Biochemist: This site on DUF3788 domain-containing protein, from Clostridium kluyveri, poses a mixed problem. It pairs greasy patches with acidic and basic side chains, and it exposes a strand whose backbone can hydrogen-bond with a partner. A binder has to fill the greasy parts, answer the charges and leave no polar group stranded. Here is the target, then the starting nanobody, each numbered sequentially along the chain shown.

Target: MYERMLNKQIIPSLNDIYETIGKESILYLEKLHQFMIDSYELSIRLKFRFGSDHGWCYKYCHKNKHICYVFFEKGAFTVIIQIGENQLNKLYNKLDSLSLEDKDAWKNQYSYRILSNKNLEDIKSIIAIKMNSIKKKVS

Starting nanobody: QVQLQESGGGLVQAGGSLRLSCAASGSISSNDDMGWYRQAPGKQRELVAVIDQTKTFYADSVKGRFTISRDNAKNTVYLQMDSLRPEDTAVYYCNAVQMRGEVYWYWGQGTQVTVSS

The predicted pose of the binder on its target:
């Protein structure tokens, strides 16, 4: 279990987030953020989500469509992304492993901890696969 | 909405000092985070320092040499850079983050710092 930011009554500053996730993860988070800015009409909201086991996160959206959550934890961050069944099959072909997080309210949710540049490139690919279907529907 | 304007970059000898300033205009308050990032040629942008109302954070590579400070009356953040090394050569970007439900990231255009041996 990860040491998450679980105090709902203390809204974290950016400094609090950076101190929690650590120097290496700051670089990964910045790169993820830049990828999404370059790729999407990005909005980010700071939220406390999913009760006592997940805590403070960024909620990333493209226009009005949810992309993913990023949860902050000691030494890392975890991306939680909901992918449909068809998109899941595409993800399976692109990844060596994927940590499945499946709760009643989170059908087809996937949890991917970012600890390396490989993890970061993997999650960029997952996000791109999910968001490709949204671009088609605008059409 | 928010504009950031850096100043104070330039050429300096190794071991020297330089002070960067970043003035924020628009809706930045003392509760918002401000900071400095840098990007050397061919490298990824990296965090240098962040300051909020009460706390500072420094990258390990600059601890003890750089000091971030803030003048809330002027909405200005400063980076005092002492004991400069050639590896500190980079474009330095001012940054501000507003976290009021929605999170907004604002960036300046950057100021060049070059440290010669």

Structural biologist: Everything I can say about these structures and about who binds better comes from computation; no assay stands behind it. In the starting model, CDR3 runs along the target's strand, where G101 and V103 pair backbone to backbone with the target's L46 and I44. CDR2 faces the target's helix, where K55 forms salt bridges with D16 and E19.

Biochemist: Take V97 in CDR3. I'd like to know whether the V97L substitution, which makes a greasy side chain slightly larger, tends to improve or spoil binding to the target.

Structural biologist: It is predicted to spoil it, by a large margin, so the starting design remains the running best. V97 packs against the target's L14. With leucine, the modelling settles on no reliable placement, so there are no new contacts to read. My inference is that this spot has little room for a bulkier side chain.

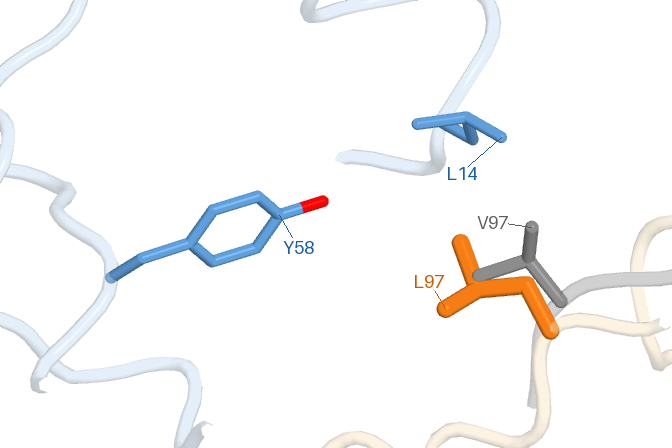
V97L in close-up, with the old side chain in gray, the new one in orange and the target's L14 and Y58 in blue. Each close-up shows one of several predicted models, with close polar atoms joined by dashes; some don't hold up in repeat predictions, and the text doesn't count them.

Biochemist: W105 is also in CDR3. Does W105K, a flexible positive chain in place of a large aromatic one, undermine what the running best already does well against the target?

Structural biologist: Yes, the prediction is that it undermines it, and the design is not carried forward. W105 covers the target's H33 and I44. The lysine variant has no dependable modelled pose, so its own contacts are unknown. Lysine probably can't replace the broad greasy surface that tryptophan lays over I44.

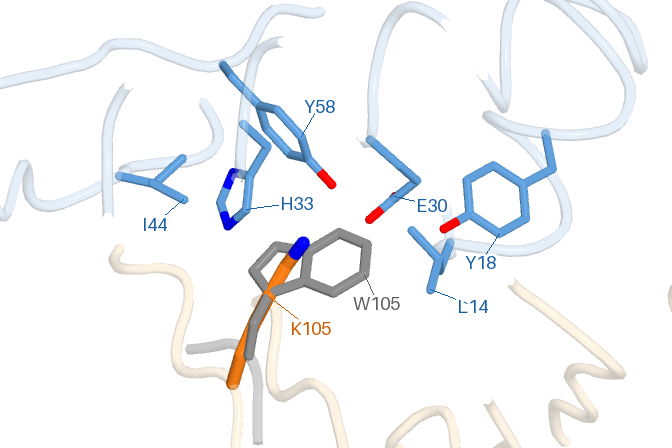
W105K in close-up, with the target's L14, Y18, E30, H33, I44 and Y58.

Biochemist: In CDR1, D33Y trades a small acid for a large aromatic ring. Would that variant bind the target weaker than the running best, or stronger?

Structural biologist: Weaker, most likely, on the computed ranking, so the starting design stays in place. The side chain of D33 hydrogen-bonds to the backbone of the target's L14 and also packs against that residue. The tyrosine version can't be placed with confidence. A likely reason for the loss is size: tyrosine is far bulkier than the compact acid it replaces.

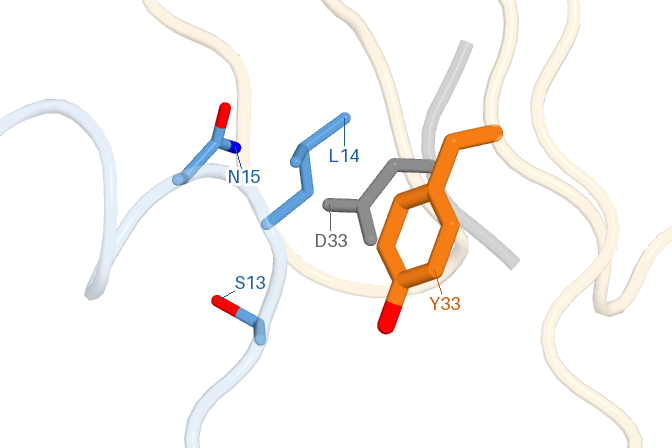
D33Y in close-up, with the target's S13, L14 and N15.

Biochemist: Back in CDR3, V103F keeps the side chain greasy but makes it much larger. Choose one label: beneficial, detrimental or neutral.

Structural biologist: Detrimental, and strongly so by prediction; the running best is unchanged. V103 pairs through its backbone with the target's I44, while its side chain nestles among I44, R45, L46 and Y58. No trustworthy pose emerges with phenylalanine. The ring is probably too big for a side chain enclosed by that many neighbors.

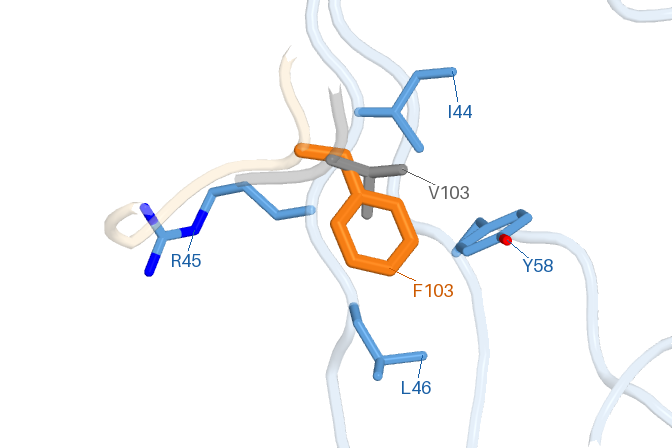
V103F in close-up, with the target's I44, R45, L46 and Y58.

Biochemist: M99, in the same loop, could be shortened to a branched residue. Is M99V harmful or helpful?

Structural biologist: Neither, apparently: the predicted binding is about the same, and the starting design is kept. That is a little surprising, because M99 packs on the target's S13, L14 and L46, whereas V99 holds no steady contact. The backbone pairing between G101 and the target's L46 also drops out of the model. The contacts alone would suggest a loss, so they don't explain the tie.

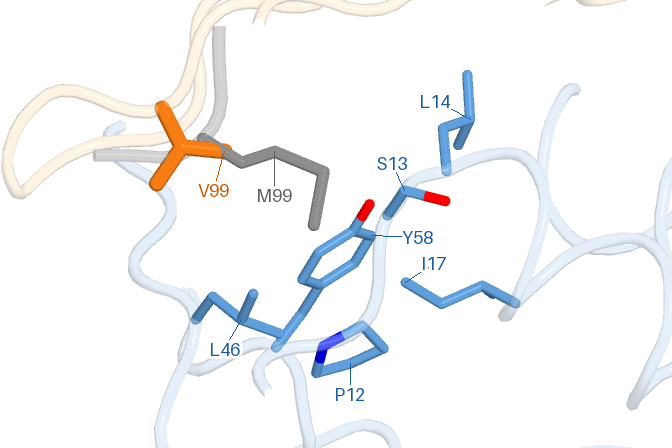
M99V in close-up, with the target's P12, S13, L14, I17, L46 and Y58.

Biochemist: And an aromatic ring at that position: how does M99F look for binding?

Structural biologist: Poor; predicted binding deteriorates badly, and the variant is dropped. The methionine contacts with S13, L14 and L46 are the ones at stake again, but here the model offers no reliable arrangement to replace them. I'd infer that a rigid ring fits less easily than methionine's slim, flexible chain.

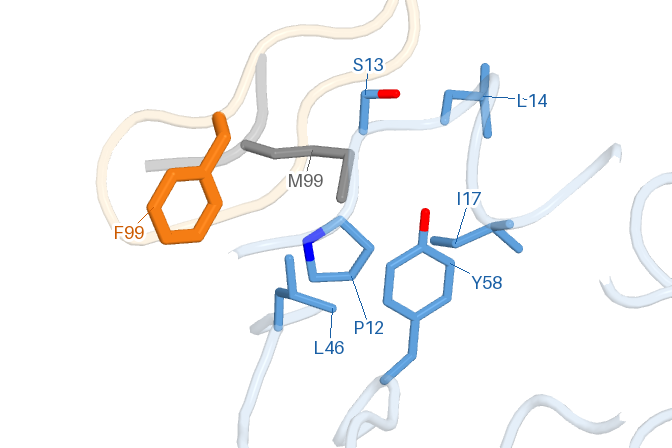
M99F in close-up, with the target's P12, S13, L14, I17, L46 and Y58.

Biochemist: E102 sits between those strand-pairing residues, G101 and V103. Does E102Y, which gives up a negative charge for an aromatic ring, tend to improve or spoil binding?

Structural biologist: It tends to improve it, according to the prediction, and E102Y becomes the running best. E102 rests against the target's R45. Y102 keeps that contact and adds S43, while the neighboring M99 now reaches the target's Y58. The larger aromatic surface plausibly covers more of the strand than the glutamate did, and that seems to outweigh losing a charge opposite to arginine's.

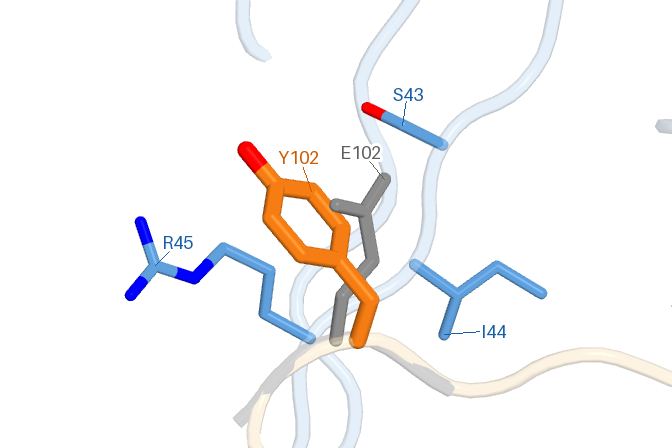
E102Y in close-up, with the target's S43, I44 and R45.

Biochemist: With Y102 in place, M99Y would put a ring with a hydroxyl at position 99. Does it undermine what the running best already does well?

Structural biologist: Yes, it is expected to undermine it, so M99 and Y102 both stay. In the running best, M99 touches the target's S13, L14, I17, L46 and Y58. Y99 gains a hydrogen bond to the backbone of L14 but packs only on L46. Elsewhere, D33 loses its hydrogen bond to the backbone of N15, and G101 loses its pairing with L46. One new polar contact probably doesn't repay all of that.

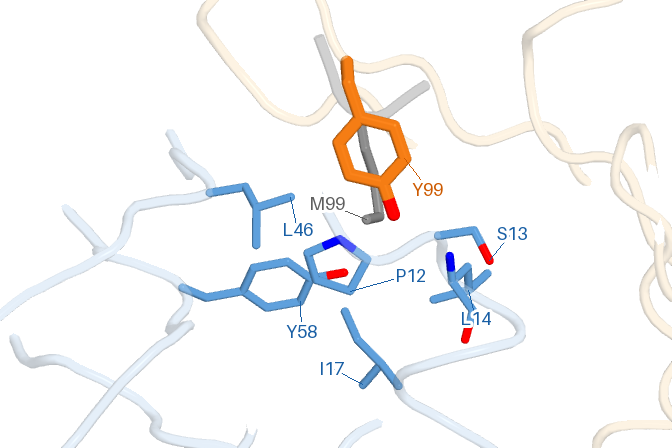
M99Y in close-up, with the target's P12, S13, L14, I17, L46 and Y58.

Biochemist: V103A goes the other way from phenylalanine, trimming the side chain to a single methyl. Would this variant bind weaker than the running best, or stronger?

Structural biologist: Weaker, most likely, and by a wide computed margin; the variant is set aside. V103 here packs on the target's I44 and Y58 besides pairing with I44 through its backbone. The alanine variant has no pose I would trust. Alanine probably leaves part of the greasy pocket unfilled.

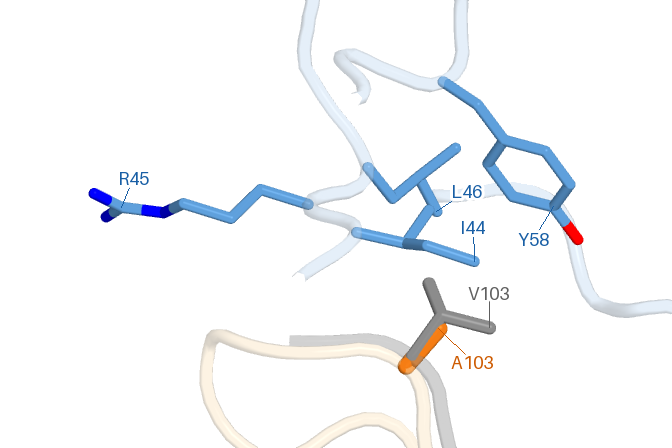
V103A in close-up, with the target's I44, R45, L46 and Y58.

Biochemist: I51L in CDR2 keeps both size and greasiness and only moves the branch point. Beneficial, detrimental or neutral?

Structural biologist: Detrimental, by prediction, so I51 is retained. The residue itself makes only marginal contact with the target's N15, and leucine does no more. What changes is next door, where D52 no longer packs on the target's S13. Perhaps the different side-chain shape disturbs the loop slightly, but the contacts offer only a partial explanation.

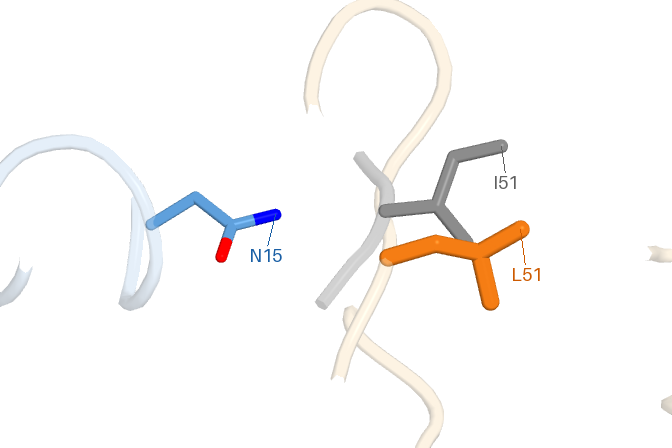
I51L in close-up, with the target's N15.

Biochemist: K55R, also in CDR2, preserves the positive charge on a larger head group. Harmful or helpful?

Structural biologist: Harmful, apparently, with a large predicted loss, and K55 is kept. R55 retains the salt bridges to the target's D16 and E19 and the backbone hydrogen bond to N15, and even adds a hydrogen bond to S13. The cost appears around it: D33 and V50 each lose a hydrogen bond to N15, D52 stops packing on S13, and the binder's K63 comes near the target's K23, which has the same charge. Arginine's bulk may be what pushes the neighbors out of place.

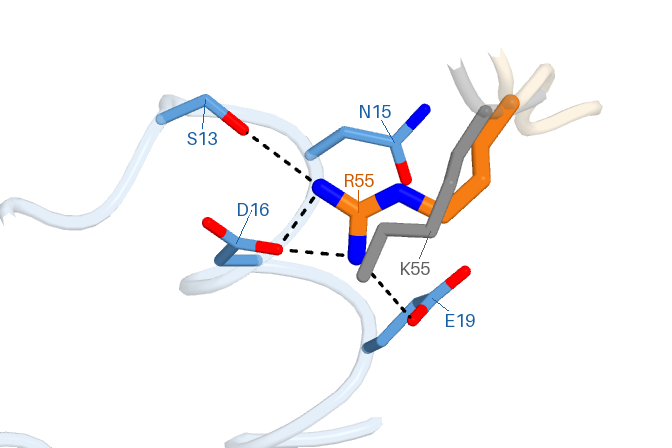
K55R in close-up, with the target's S13, N15, D16 and E19.

Biochemist: V103D replaces that strand-side valine with a charged residue of moderate size. How does it look for binding?

Structural biologist: Poor; predicted binding falls sharply, and valine stays. The contacts at risk are the same ones, with I44 and Y58, and again no credible pose comes out. A negative charge is likely costly where the valine sits against greasy and aromatic neighbors.

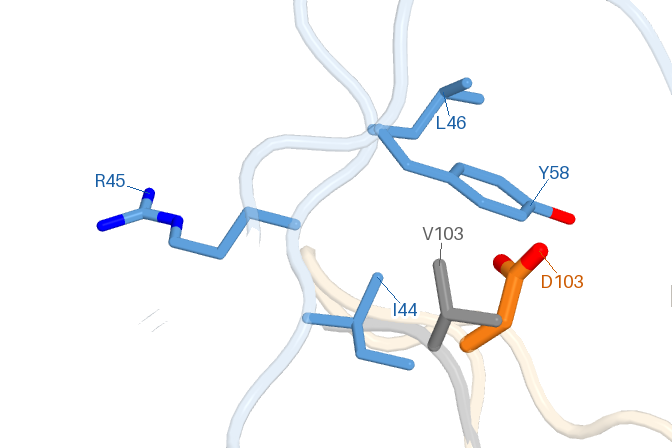
V103D in close-up, laid onto the earlier design's pose, with the target's I44, R45, L46 and Y58.

Biochemist: M99Q keeps a long, flexible chain but gives it a polar end. Does it tend to improve or spoil binding?

Structural biologist: It tends to improve it, on the computed ranking, and the running best now carries Q99 with Y102. Q99 gives up M99's packing on S13, L14 and I17, but still packs on L46 and Y58. Its side chain also hydrogen-bonds to Y58 and to the backbone of P12. Y102 loses its contact with S43. The inference is that glutamine's polar end satisfies polar groups that methionine could not.

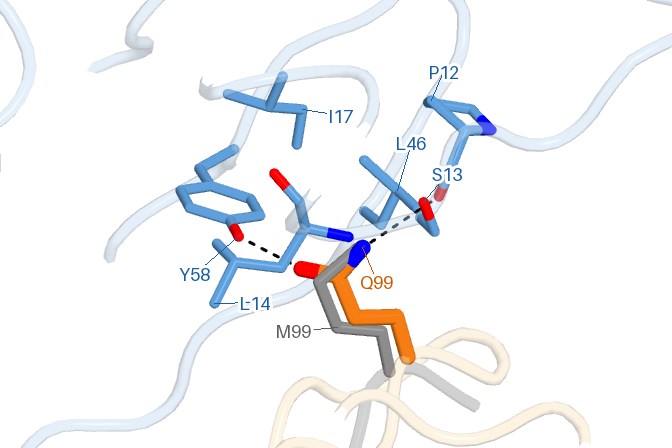
M99Q in close-up, with the target's P12, S13, L14, I17, L46 and Y58.

Biochemist: T56P in CDR2 swaps a small polar residue for a rigid one. Does it undermine what the running best does well?

Structural biologist: No, the prediction is that it builds on it, and P56 joins Q99 and Y102 in the running best. Position 56 only grazes the target's N15, before and after. The gains are at other residues: F57 now packs on Y18, and Y102 regains S43, though Q99 loses its packing on Y58. Proline may stiffen the loop in a useful shape, but the contacts can't confirm that.

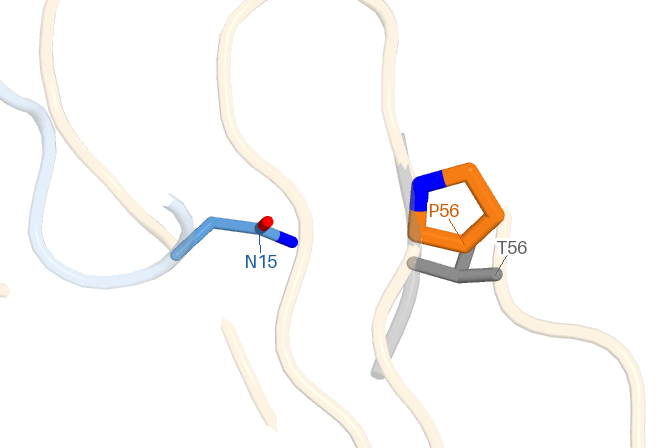
T56P in close-up, with the target's N15.

Biochemist: D33Q keeps position 33 polar but removes the charge and lengthens the chain. Weaker than the running best, or stronger?

Structural biologist: Weaker, most likely, and by a large predicted margin, so D33 stays. D33 hydrogen-bonds to the backbone of L14 and N15 and packs on S13 and L14. Q33 only packs on L14, and the whole binder shifts. Y37 loses its contacts with Y18 and E30, while L47 trades Y18 for E30. Glutamine's extra length probably doesn't suit a spot that the shorter aspartate fits.

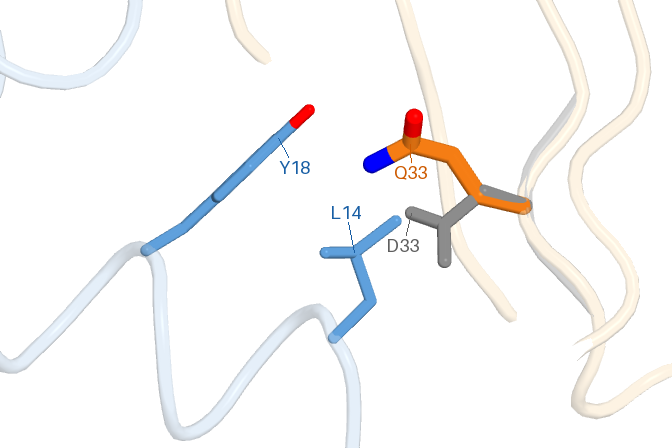
D33Q in close-up, with the old binder laid onto the new pose and the target's L14 and Y18.

Biochemist: So which design stands as the overall best?

Structural biologist: The one carrying E102Y, M99Q and T56P. It is predicted to bind far better than the starting nanobody, though its modelled interface earns only moderate confidence.

Final design: QVQLQESGGGLVQAGGSLRLSCAASGSISSNDDMGWYRQAPGKQRELVAVIDQTKPFYADSVKGRFTISRDNAKNTVYLQMDSLRPEDTAVYYCNAVQQRGYVYWYWGQGTQVTVSS

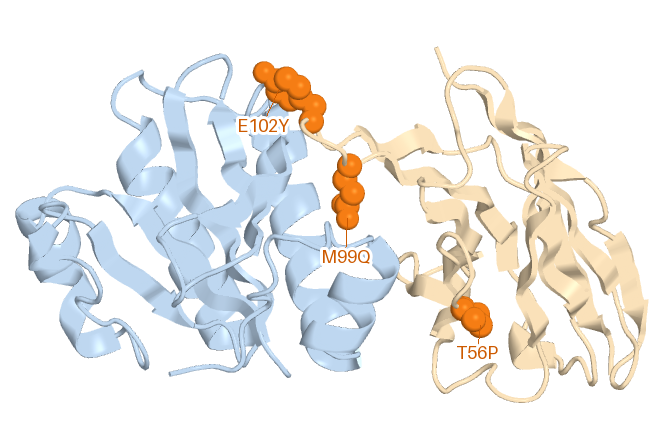
The whole final complex, with the target in pale blue, the binder in pale orange and the side chains that differ from the start as orange spheres.

Biochemist: What, then, does this target want from a binder?

Structural biologist: The predictions favor a CDR3 that pairs with the target's strand and fills the space beside it precisely. Position 103 should stay valine: larger, smaller and charged replacements all lose heavily. Position 97 also favors valine over leucine, and 105 favors tryptophan over lysine. At 102, a tyrosine against S43 and R45 beats glutamate. At 99, a flexible chain with a polar end does best, valine merely holds level, and aromatic rings are to be avoided.

On the helix side, keep D33, whose compact acid reaches the backbone of L14 and N15; neither tyrosine nor glutamine replaces it. Keep K55 for D16 and E19, since arginine retains those salt bridges and still loses. I51 is favored over leucine and P56 over threonine, though neither touches the target much, so the reasons there are less certain. Y37, L47, F57 and D60 also make contacts in the model, but with no substitutions tried there, their importance remains open.